# Designing an antibody against an Acinetobacter DUF4154 protein

A helix-borne tyrosine, with a ring to nestle against and a hydroxyl to hydrogen-bond with, marks this site on a DUF4154 domain-containing protein from Acinetobacter. All structures and outcomes here are unverified predictions, computed rather than measured.

Target: MLSQLATAGYTHNPYSLTLAILSYTKWNSQKPLFCVLEDRDVALVFQQEIQHKKYSFNVKSISERDLNNNSCDIIFFSQNISFAQQNNIIKNSFRPFMLSFTMNSTECEGLIIFCLYKRKDQYTFNLNLDSLSRSKLHIDPRVLLLAKNMEGI

Starting antibody Fv: VH: EVQLVESGGGLVQPGGSLRLSCAASGFDILIGAMHWVRQAPGKGLEWVASIEALFGYTSYADSVKGRFTISADTSKNTAYLQMNSLRAEDTAVYYCARATEDPPPPPHGIYLYYWGQGTLVTVSS VL: DIQMTQSPSSLSASVGDRVTITCRASQSDSSNDLAWYQQKPGKAPKLLIYSTDNLASGVPSRFSGSRSGTDFTLTISSLQPEDFATYYCQQDNEDFRVTFGQGTKVELK

The predicted pose of the binder on its target:
């Protein structure tokens, strides 16, 4: 069941997994704005990956206060903000055509769309289908199947 | 700049094993597919195997199925071809190739735009 | 899988000649997913044409592709010295399976 990823090896790097999911999404912008909430170190990791592997995203670290002054296409929450606070931030900042990611929860019941977590030395994710539907973004259905298979139906 | 560099070719006896590497730079091998294509001396191109790393999907030519295994290590941005039970007819230059152009990857059609320079595998007694 | 038969297997031509290479698919379908490649000795193949008639980036306009039924054609309108090479057609099948034609060698007369 979860062994379908044995040949990939991408699960060591949650940032590469995030960027891969984003690349299978149809964006309205040619260079979507990737906002990392209040974590400059994680933003730098994404910036390096984006530059070296030629992804078309514009990444920055952003404060909660500045969210309304930036039209973020992606919001990424690191481990330094509680899941409850992350959902509250999304509730107050929601826009159509916006994806959200967190690393802090195996449960994906709120407003966050993708919830990354580590299992057996590999990174995987849960998906909130209601939140994804609300975003109005189109994602390659194989990403949805991947999430379902990793949960071990 | 996209680059593909094959390595690991050499001389090997029939029934032996060899692992080829394809080191990639300028793109993430987690996205889209990677391919191995071979060319026997004086012969045409023959597709060997493909992998789409994110989904763990692999496919093989009938001539190598059960003997060759394609894999990827995305932490090293490298694809591999493990070749077992080698035969004289496996003698060829092995290329890795990639079909993607402009992000996101194209929806259909495999158009091998990027190629490595190849690595020679010789299977003889 | 679809089998591809190229013709001719070789030809001799002079600089300035119009050259036509045909690739025939073993099955009739509506797909336009055919590519053409150029390969020079000791070098990797180079993509020329994708989706039957689209030029790849940096390919001169003297190259063109077309289709009639199961017959796909690569045309070089005026052969140049750098065009002496072997040409392959390629079609993909389901599940990333790929099939190449056997090749056509274009030689200087």
């Amino acid at each position: 069941m979860l062994s379908q990823l044995a040949t990939a090896g991408y699960t060591h790097n949650p940032y590469s997994l995030t960027l891969a999911i984003l690349s299978y999404t149809k964006w309205n912008s040619q260079k979507p704005l990737f906002c990392v909430l209040e974590d400059r170190d994680v933003a730098l990791v994404f910036q390096q990956e984006i530059q070296h592997k030629k992804y078309s995203f514009n990444v920055k670290s952003i404060s909660e206060r500045d969210l309304n002054n930036n039209s973020c296409d992606i919001i990424f929450f690191s481990q330094n903000i509680s899941f409850a606070q992350q959902n509250n931030i999304i509730k107050n900042s929601f826009r159509p055509f916006m994806l959200s990611f967190t690393m802090n929860s195996t449960e994906c019941e709120g407003l966050i769309i993708f919830c990354l977590y580590k299992r057996k030395d590999q990174y995987t994710f849960n998906l909130n289908l209601d939140s994804l539907s609300r975003s109005k973004l189109h994602i390659d259905p194989r990403v949805l199947l991947l999430a379902k298979n990793m949960e071990g139906i | 700049e996209v680059q593909l560099v094959e390595s690991g070719g050499g001389l090997v006896q029939p029934g032996g094993s060899l692992r080829l590497s394809c080191a990639a730079s300028g793109f993430d091998i987690l996205i889209g597919a990677m391919h191995w294509v071979r060319q026997a001396p004086g012969k045409g191109l023959e597709w060997v195997a493909s992998i789409e790393a994110l989904f763990g999907y692999t496919s093989y030519a009938d001539s190598v199925k059960g003997r060759f295994t394609i894999s990827a290590d995305t932490s090293k941005n490298t694809a591999y071809l493990q070749m077992n039970s080698l035969r004289a007819e496996d003698t060829a230059v092995y290329y890795c190739a990639r079909a993607t152009e402009d992000p996101p990857p194209p929806p259909h059609g495999i158009y091998l735009y990027y190629w490595g320079q190849g690595t020679l595998v010789t299977v003889s007694s | 899988d679809i089998q591809m038969t190229q013709s001719p297997s070789s030809l001799s031509a002079s600089v300035g000649d119009r050259v036509t290479i045909t690739c025939r698919a073993s099955q009739s379908d509506s797909s336009n997913d055919l590519a053409w490649y150029q390969q020079k000795p000791g070098k990797a193949p180079k993509l020329l044409i994708y989706s039957t008639d689209n030029l790849a980036s940096g390919v001169p306009s003297r190259f063109s592709g077309s289709r009639s039924g199961t017959d796909f054609t690569l045309t070089i309108s005026s052969l140049q010295p750098e065009d002496f090479a072997t040409y392959y057609c390629q079609q993909d099948n389901e599940d990333f399976r790929v099939t190449f034609g056997q090749g056509t060698k274009v030689e200087l007369k």

Numbering is sequential along each chain. H: and L: mark the binder's heavy and light chains, and unprefixed residues are the target's. Each trial edits the parent, the best design so far.

Initially, H:Ile31, H:Leu54 and H:Phe55 surround the tyrosine, Tyr24, while H:Glu52 and the H:Gly32 backbone hydrogen-bond to it. H:Glu52 also forms a salt bridge with Arg142.

## Trial 1: H:Phe27His + H:Gly32Arg + H:Leu54Tyr

Do these edits weaken predicted binding?

Result: Yes, greatly. In the parent, H:Phe27 grazes Lys53, H:Gly32 bonds to Tyr24, and H:Leu54 lies against Tyr24 and Leu146. The variant cannot be placed reliably. Arginine may crowd the glycine's spot, but no edit is isolated.

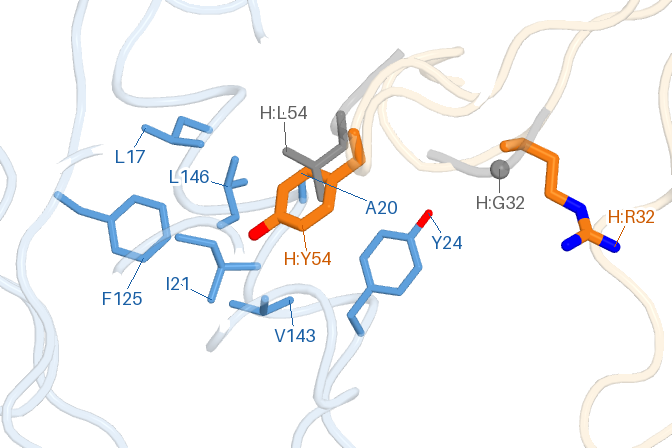
H:Leu54Tyr and H:Gly32Arg overlaid on the parent's pose near Tyr24 and Leu146, with old side chains gray, new ones orange and target residues blue. These views use one predicted model apiece and draw its polar contacts as dashes; the text goes by what most predictions agree on, which may be fewer bonds.

## Trial 2: H:Asp28Leu + H:Gly56Ala + H:Pro105Gln

Would these edits likely compromise the binder's hold?

Result: Yes, probably severely. H:Asp28, in CDR-H1, forms a salt bridge with Lys53 and a hydrogen bond with Tyr55. Leucine can make neither, which may explain the uncertain placement. H:Gly56 and H:Pro105 only skim Gln4 and Ser23, respectively.

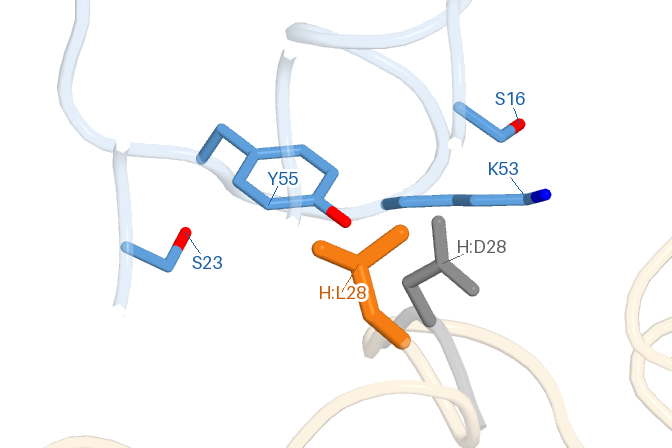
H:Asp28Leu overlaid on the parent's pose near Lys53 and Tyr55.

## Trial 3: H:Asp28Thr + H:Leu30Ser + H:Pro104Ser

How is predicted binding affected by these edits?

Result: Very negatively. No dependable binding geometry emerges. Threonine lacks the charge that pairs with Lys53, serine offers Ala20 less nonpolar surface than H:Leu30 does, and the proline brushing Ser23 is gone. Any could contribute.

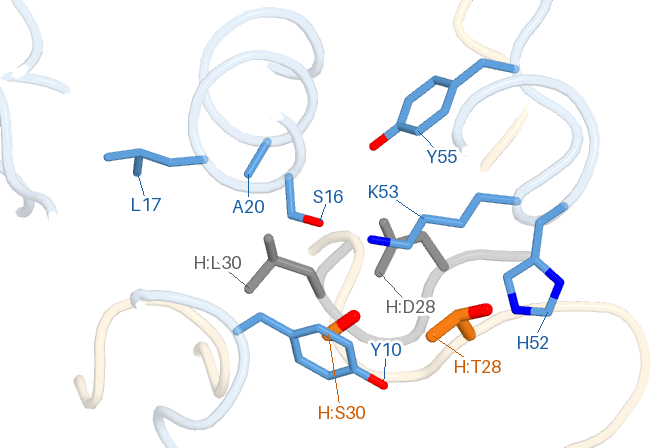
H:Asp28Thr and H:Leu30Ser with Ala20, Lys53 and Tyr55.

## Trial 4: H:Leu54Phe + H:Pro104Gly

What do these edits do to recognition of the target?

Result: Predicted recognition improves, and this variant becomes the parent. In CDR-H2, H:Phe54 keeps leucine's contacts with Tyr24 and Leu146, adds Leu17 and Ala20, and makes a backbone hydrogen bond with Gly9. H:Gly104 has no lasting contact. The ring plausibly fills a hydrophobic pocket better, though the edits are not separated.

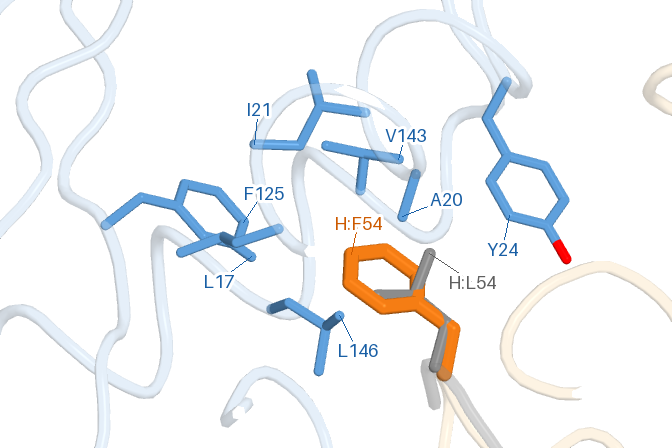
H:Leu54Phe with Leu17, Ala20, Tyr24 and Leu146.

## Trial 5: H:Leu30Ile

Is this variant predicted to outperform the parent?

Result: No, it is on par, and the parent stays. Leucine touches Thr11, Ser16 and Ala20, while isoleucine loses Ser16. Either nonpolar shape apparently serves.

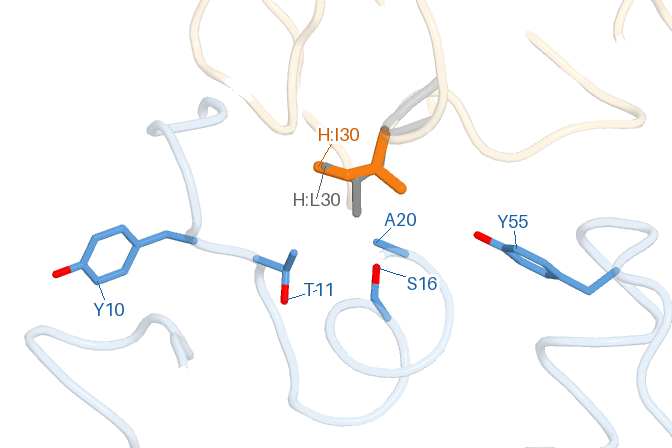
H:Leu30Ile with Thr11, Ser16 and Ala20.

## Trial 6: H:Phe54Tyr

Tighter or looser binding after this edit?

Result: Much looser, the model predicts. Phenylalanine sits among Leu17, Ala20, Tyr24 and Leu146, but with one added hydroxyl the binder has no convincing placement. The pocket probably lacks room or a bonding partner for that polar tip.

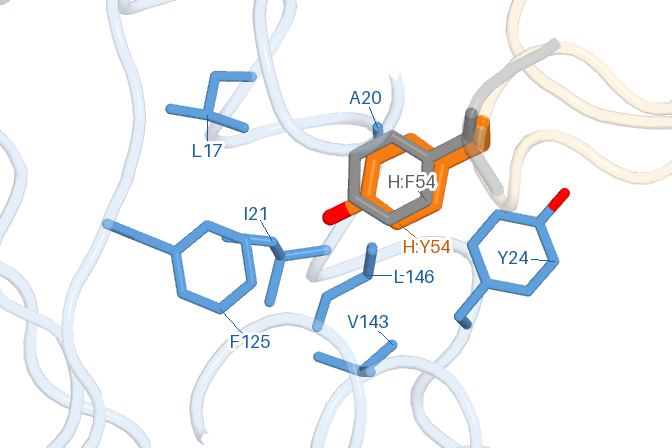
H:Phe54Tyr overlaid on the parent's pose near Leu17, Tyr24 and Leu146.

## Trial 7: H:Ile31Lys + H:Pro106Asn + L:Phe96Val

Do these edits weaken predicted binding?

Result: Yes, sharply, leaving the pose uncertain. H:Ile31 nestles against Ala20, Ser23, Tyr24 and Tyr55, while the other two positions have no persistent contact. A charge in that largely nonpolar niche is the likeliest cause.

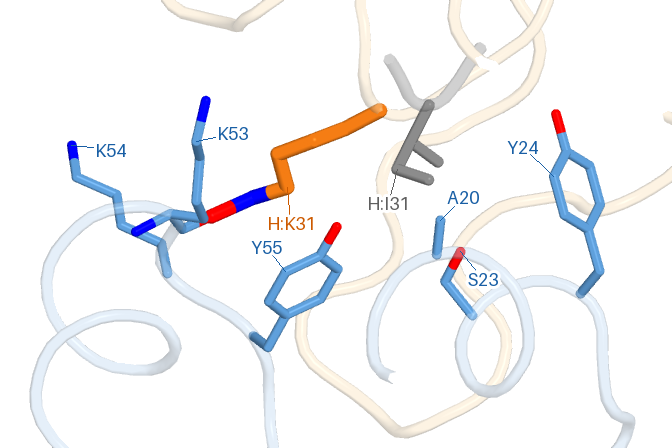
H:Ile31Lys with Ala20, Ser23, Tyr24 and Tyr55.

## Trial 8: L:Phe96Tyr

Would this edit likely compromise the binder's hold?

Result: Unlikely; the hold probably tightens, and the edit is carried forward. In CDR-L3, phenylalanine makes no regular contact, whereas tyrosine just reaches Arg142. A hydroxyl may suit this polar edge, but so faint a contact hardly explains the gain.

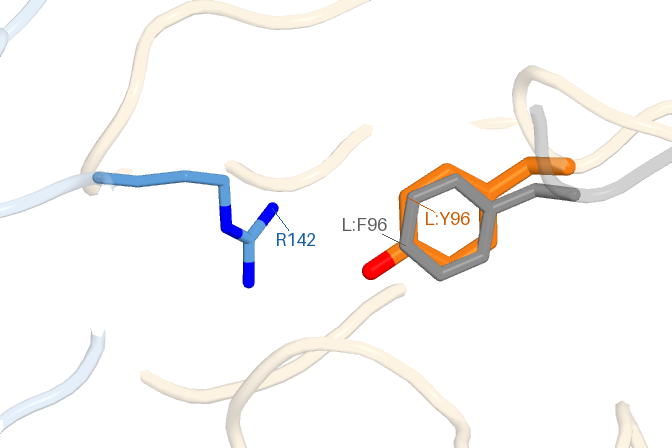
L:Phe96Tyr with Arg142.

## Trial 9: H:Phe54Thr + H:Pro103Ser

How is predicted binding affected by these edits?

Result: Negatively, by a wide margin. Both original residues rest against Tyr24, and without them the model finds no trustworthy pose. Small, polar threonine probably underfills the pocket, and serine may loosen CDR-H3.

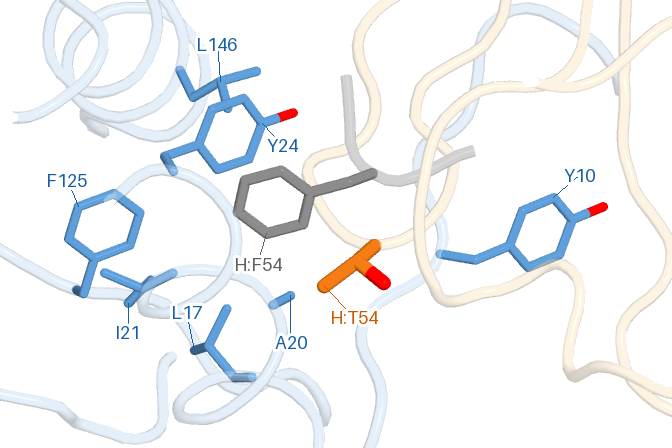
H:Phe54Thr with Leu17, Tyr24 and Leu146.

## Trial 10: H:Phe54Tyr

What does this edit do to recognition now that the parent carries L:Tyr96?

Result: Predicted recognition suffers badly. Phenylalanine's pocket contacts again give way to an uncertain placement, so the light-chain gain does not offset the hydroxyl.

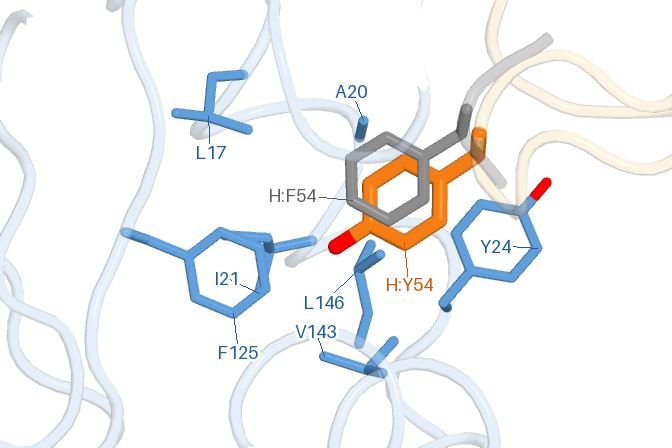
H:Phe54Tyr overlaid on the parent's pose near Ala20, Tyr24 and Leu146.

## Trial 11: H:Ile31Arg + H:Glu52Arg + H:Phe54Tyr

Is this variant predicted to outperform the parent?

Result: No, it underperforms. The binder sits differently, with H:Arg31 and H:Tyr54 making no sustained contact. H:Arg52 forms a salt bridge with Asp41, replacing glutamate's bonds to Tyr24 and Arg142. Charge reversal beside Arg142 may help drive the move.

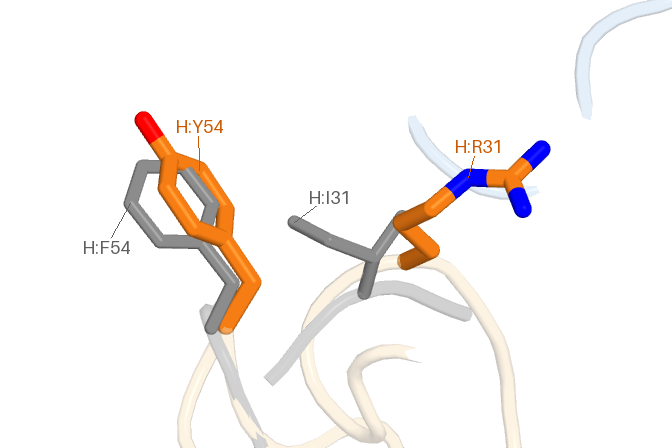
H:Phe54Tyr and H:Ile31Arg, with the parent overlaid on the variant's pose and no target residue near enough to draw.

## Trial 12: H:Leu112Phe

Tighter or looser binding after this edit?

Result: Neither, really, in the prediction, so the parent stays. This CDR-H3 position has no consistent target contact with either side chain, which probably explains the indifference.

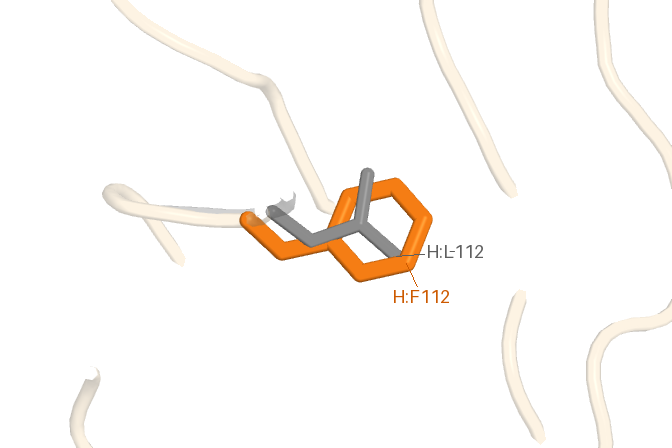
H:Leu112Phe, with no target residue near enough to draw.

## Trial 13: H:Phe54Tyr + H:Pro103Phe + L:Asp53Ser

Do these edits weaken predicted binding?

Result: Yes, heavily, and no credible pose remains. In the parent, H:Phe54 fills the pocket, H:Pro103 leans on Tyr24 and L:Asp53 has no stable contact. The tyrosine alone could account for the drop, so little is learned about the others.

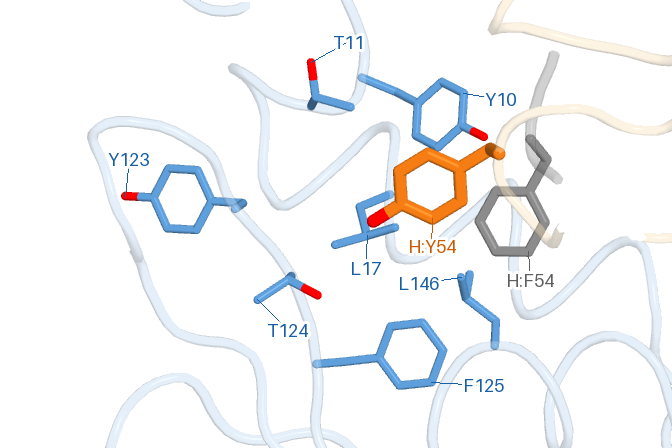
H:Phe54Tyr with Tyr10, Leu17, Phe125 and Leu146.

## Trial 14: H:Phe27Asp + H:Gly56Phe + H:Gly104Phe

Would these edits likely compromise the binder's hold?

Result: Unlikely; the hold is expected to tighten, and this variant becomes the parent. H:Phe56 meets Leu5, Gly9, Tyr10 and Leu146, where glycine merely brushes Ala8. H:Phe104 spreads across Tyr24, Thr25, Lys26, His138, Ile139 and Asp140, where glycine has no lasting contact. Position H:27 grazes Lys53 either way.

The pose shifts, breaking backbone hydrogen bonds from H:Phe54 to Gly9 and H:Ala72 to Ala6. The newly covered surface probably outweighs that loss, though no edit can be credited alone.

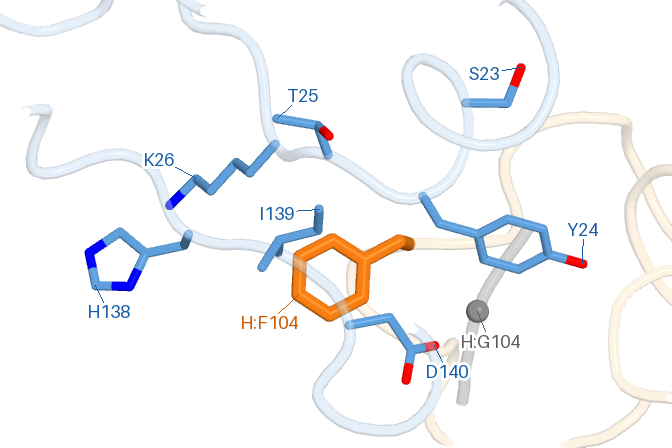
H:Gly104Phe with Tyr24, Lys26, His138 and Ile139, the parent overlaid on the variant's pose.

## Trial 15: H:Phe54Tyr + H:Phe56Gly + H:Phe104Ser

How is predicted binding affected by these edits?

Result: Very negatively, with no reliable placement. The rings against Leu5 and Ile139 disappear, and the pocket residue gains the hydroxyl that is poorly tolerated alone. Their shares of the loss cannot be separated.

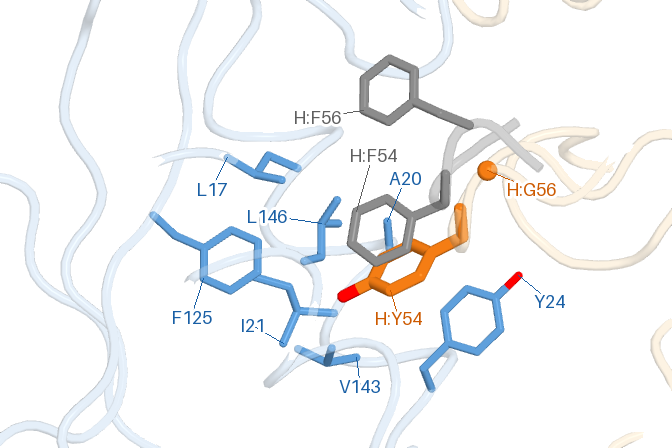
H:Phe54Tyr and H:Phe56Gly overlaid on the parent's pose near Leu17, Tyr24 and Leu146.

## Trial 16: H:Asp28Asn + H:Thr58Tyr + L:Tyr96Pro

What do these edits do to recognition of the target?

Result: Predicted recognition suffers greatly, and the geometry is unresolved. Asparagine keeps aspartate's shape but not the charge for Lys53. The threonine that hydrogen-bonds to Gln4 also goes, as does the tyrosine near Arg142. Each loss may matter.

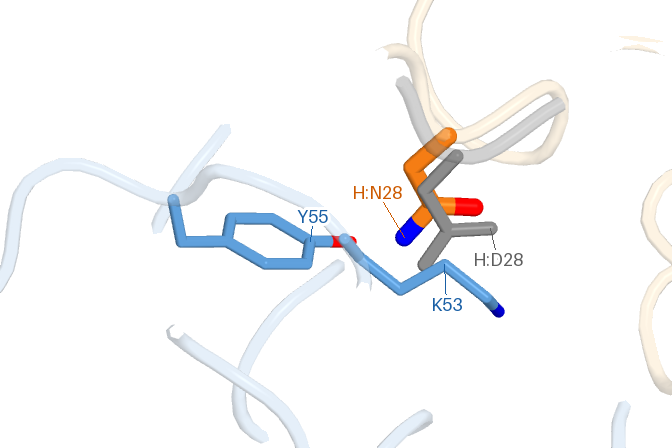
H:Asp28Asn overlaid on the parent's pose near Lys53 and Tyr55.

## Trial 17: H:Asp28Glu + H:Phe54Trp

Is this variant predicted to outperform the parent?

Result: No, it falls far short, without a dependable pose. Both edits lengthen or enlarge a contacting side chain. Glutamate may overshoot Lys53 and Tyr55, and tryptophan may overfill the pocket beside Leu17 and Leu146.

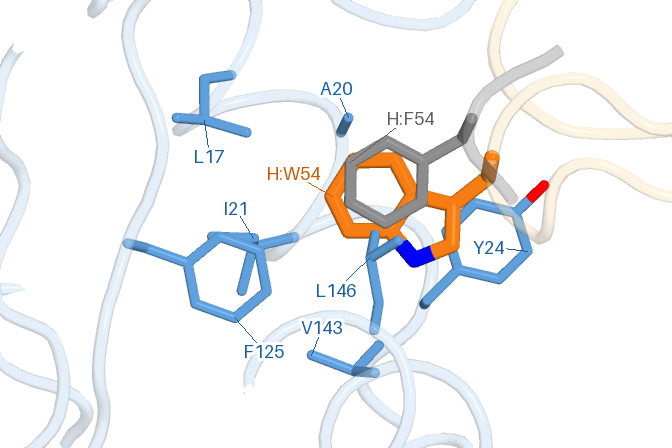
H:Phe54Trp overlaid on the parent's pose near Leu17, Tyr24 and Leu146.

## What the predictions favor

The best design comes from trial 14. It carries H:Phe27Asp + H:Leu54Phe + H:Gly56Phe + H:Pro104Phe + L:Phe96Tyr and is predicted to bind far better than the start, with a confidently modelled interface.

Final design: VH: EVQLVESGGGLVQPGGSLRLSCAASGDDILIGAMHWVRQAPGKGLEWVASIEAFFFYTSYADSVKGRFTISADTSKNTAYLQMNSLRAEDTAVYYCARATEDPFPPPHGIYLYYWGQGTLVTVSS VL: DIQMTQSPSSLSASVGDRVTITCRASQSDSSNDLAWYQQKPGKAPKLLIYSTDNLASGVPSRFSGSRSGTDFTLTISSLQPEDFATYYCQQDNEDYRVTFGQGTKVELK

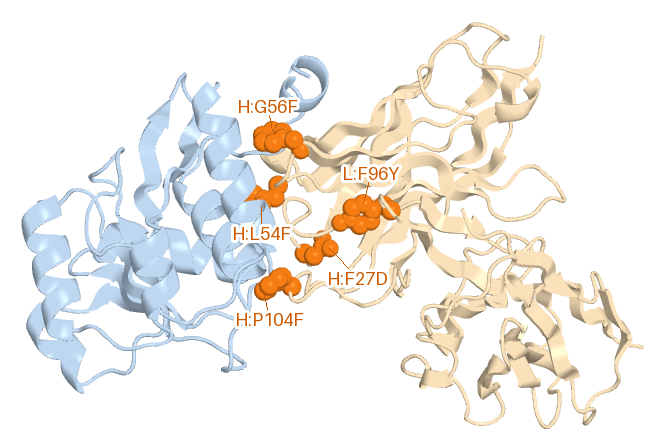
The final complex, with the target pale blue, the binder pale orange and side chains that differ from the start as orange spheres.

The predictions favor a nonpolar cluster around Tyr24: isoleucine at H:31, proline at H:103 and phenylalanine at H:54, H:55 and H:104. Another phenylalanine at H:56 extends it toward Leu5 and Tyr10, and H:30 accepts leucine or isoleucine.

Polar anchors complete the interface. H:Asp28 holds Lys53 and Tyr55, H:Glu52 holds Tyr24 and Arg142, the H:Gly32 backbone bonds to Tyr24, and H:Thr58 bonds to Gln4. Tyrosine is preferred to phenylalanine at L:96.

The clearest thing to avoid is tyrosine at H:54. Threonine or tryptophan there, positive charge at H:31, H:32 or H:52, and replacing H:Asp28 also look unfavorable, though these appear only alongside other edits.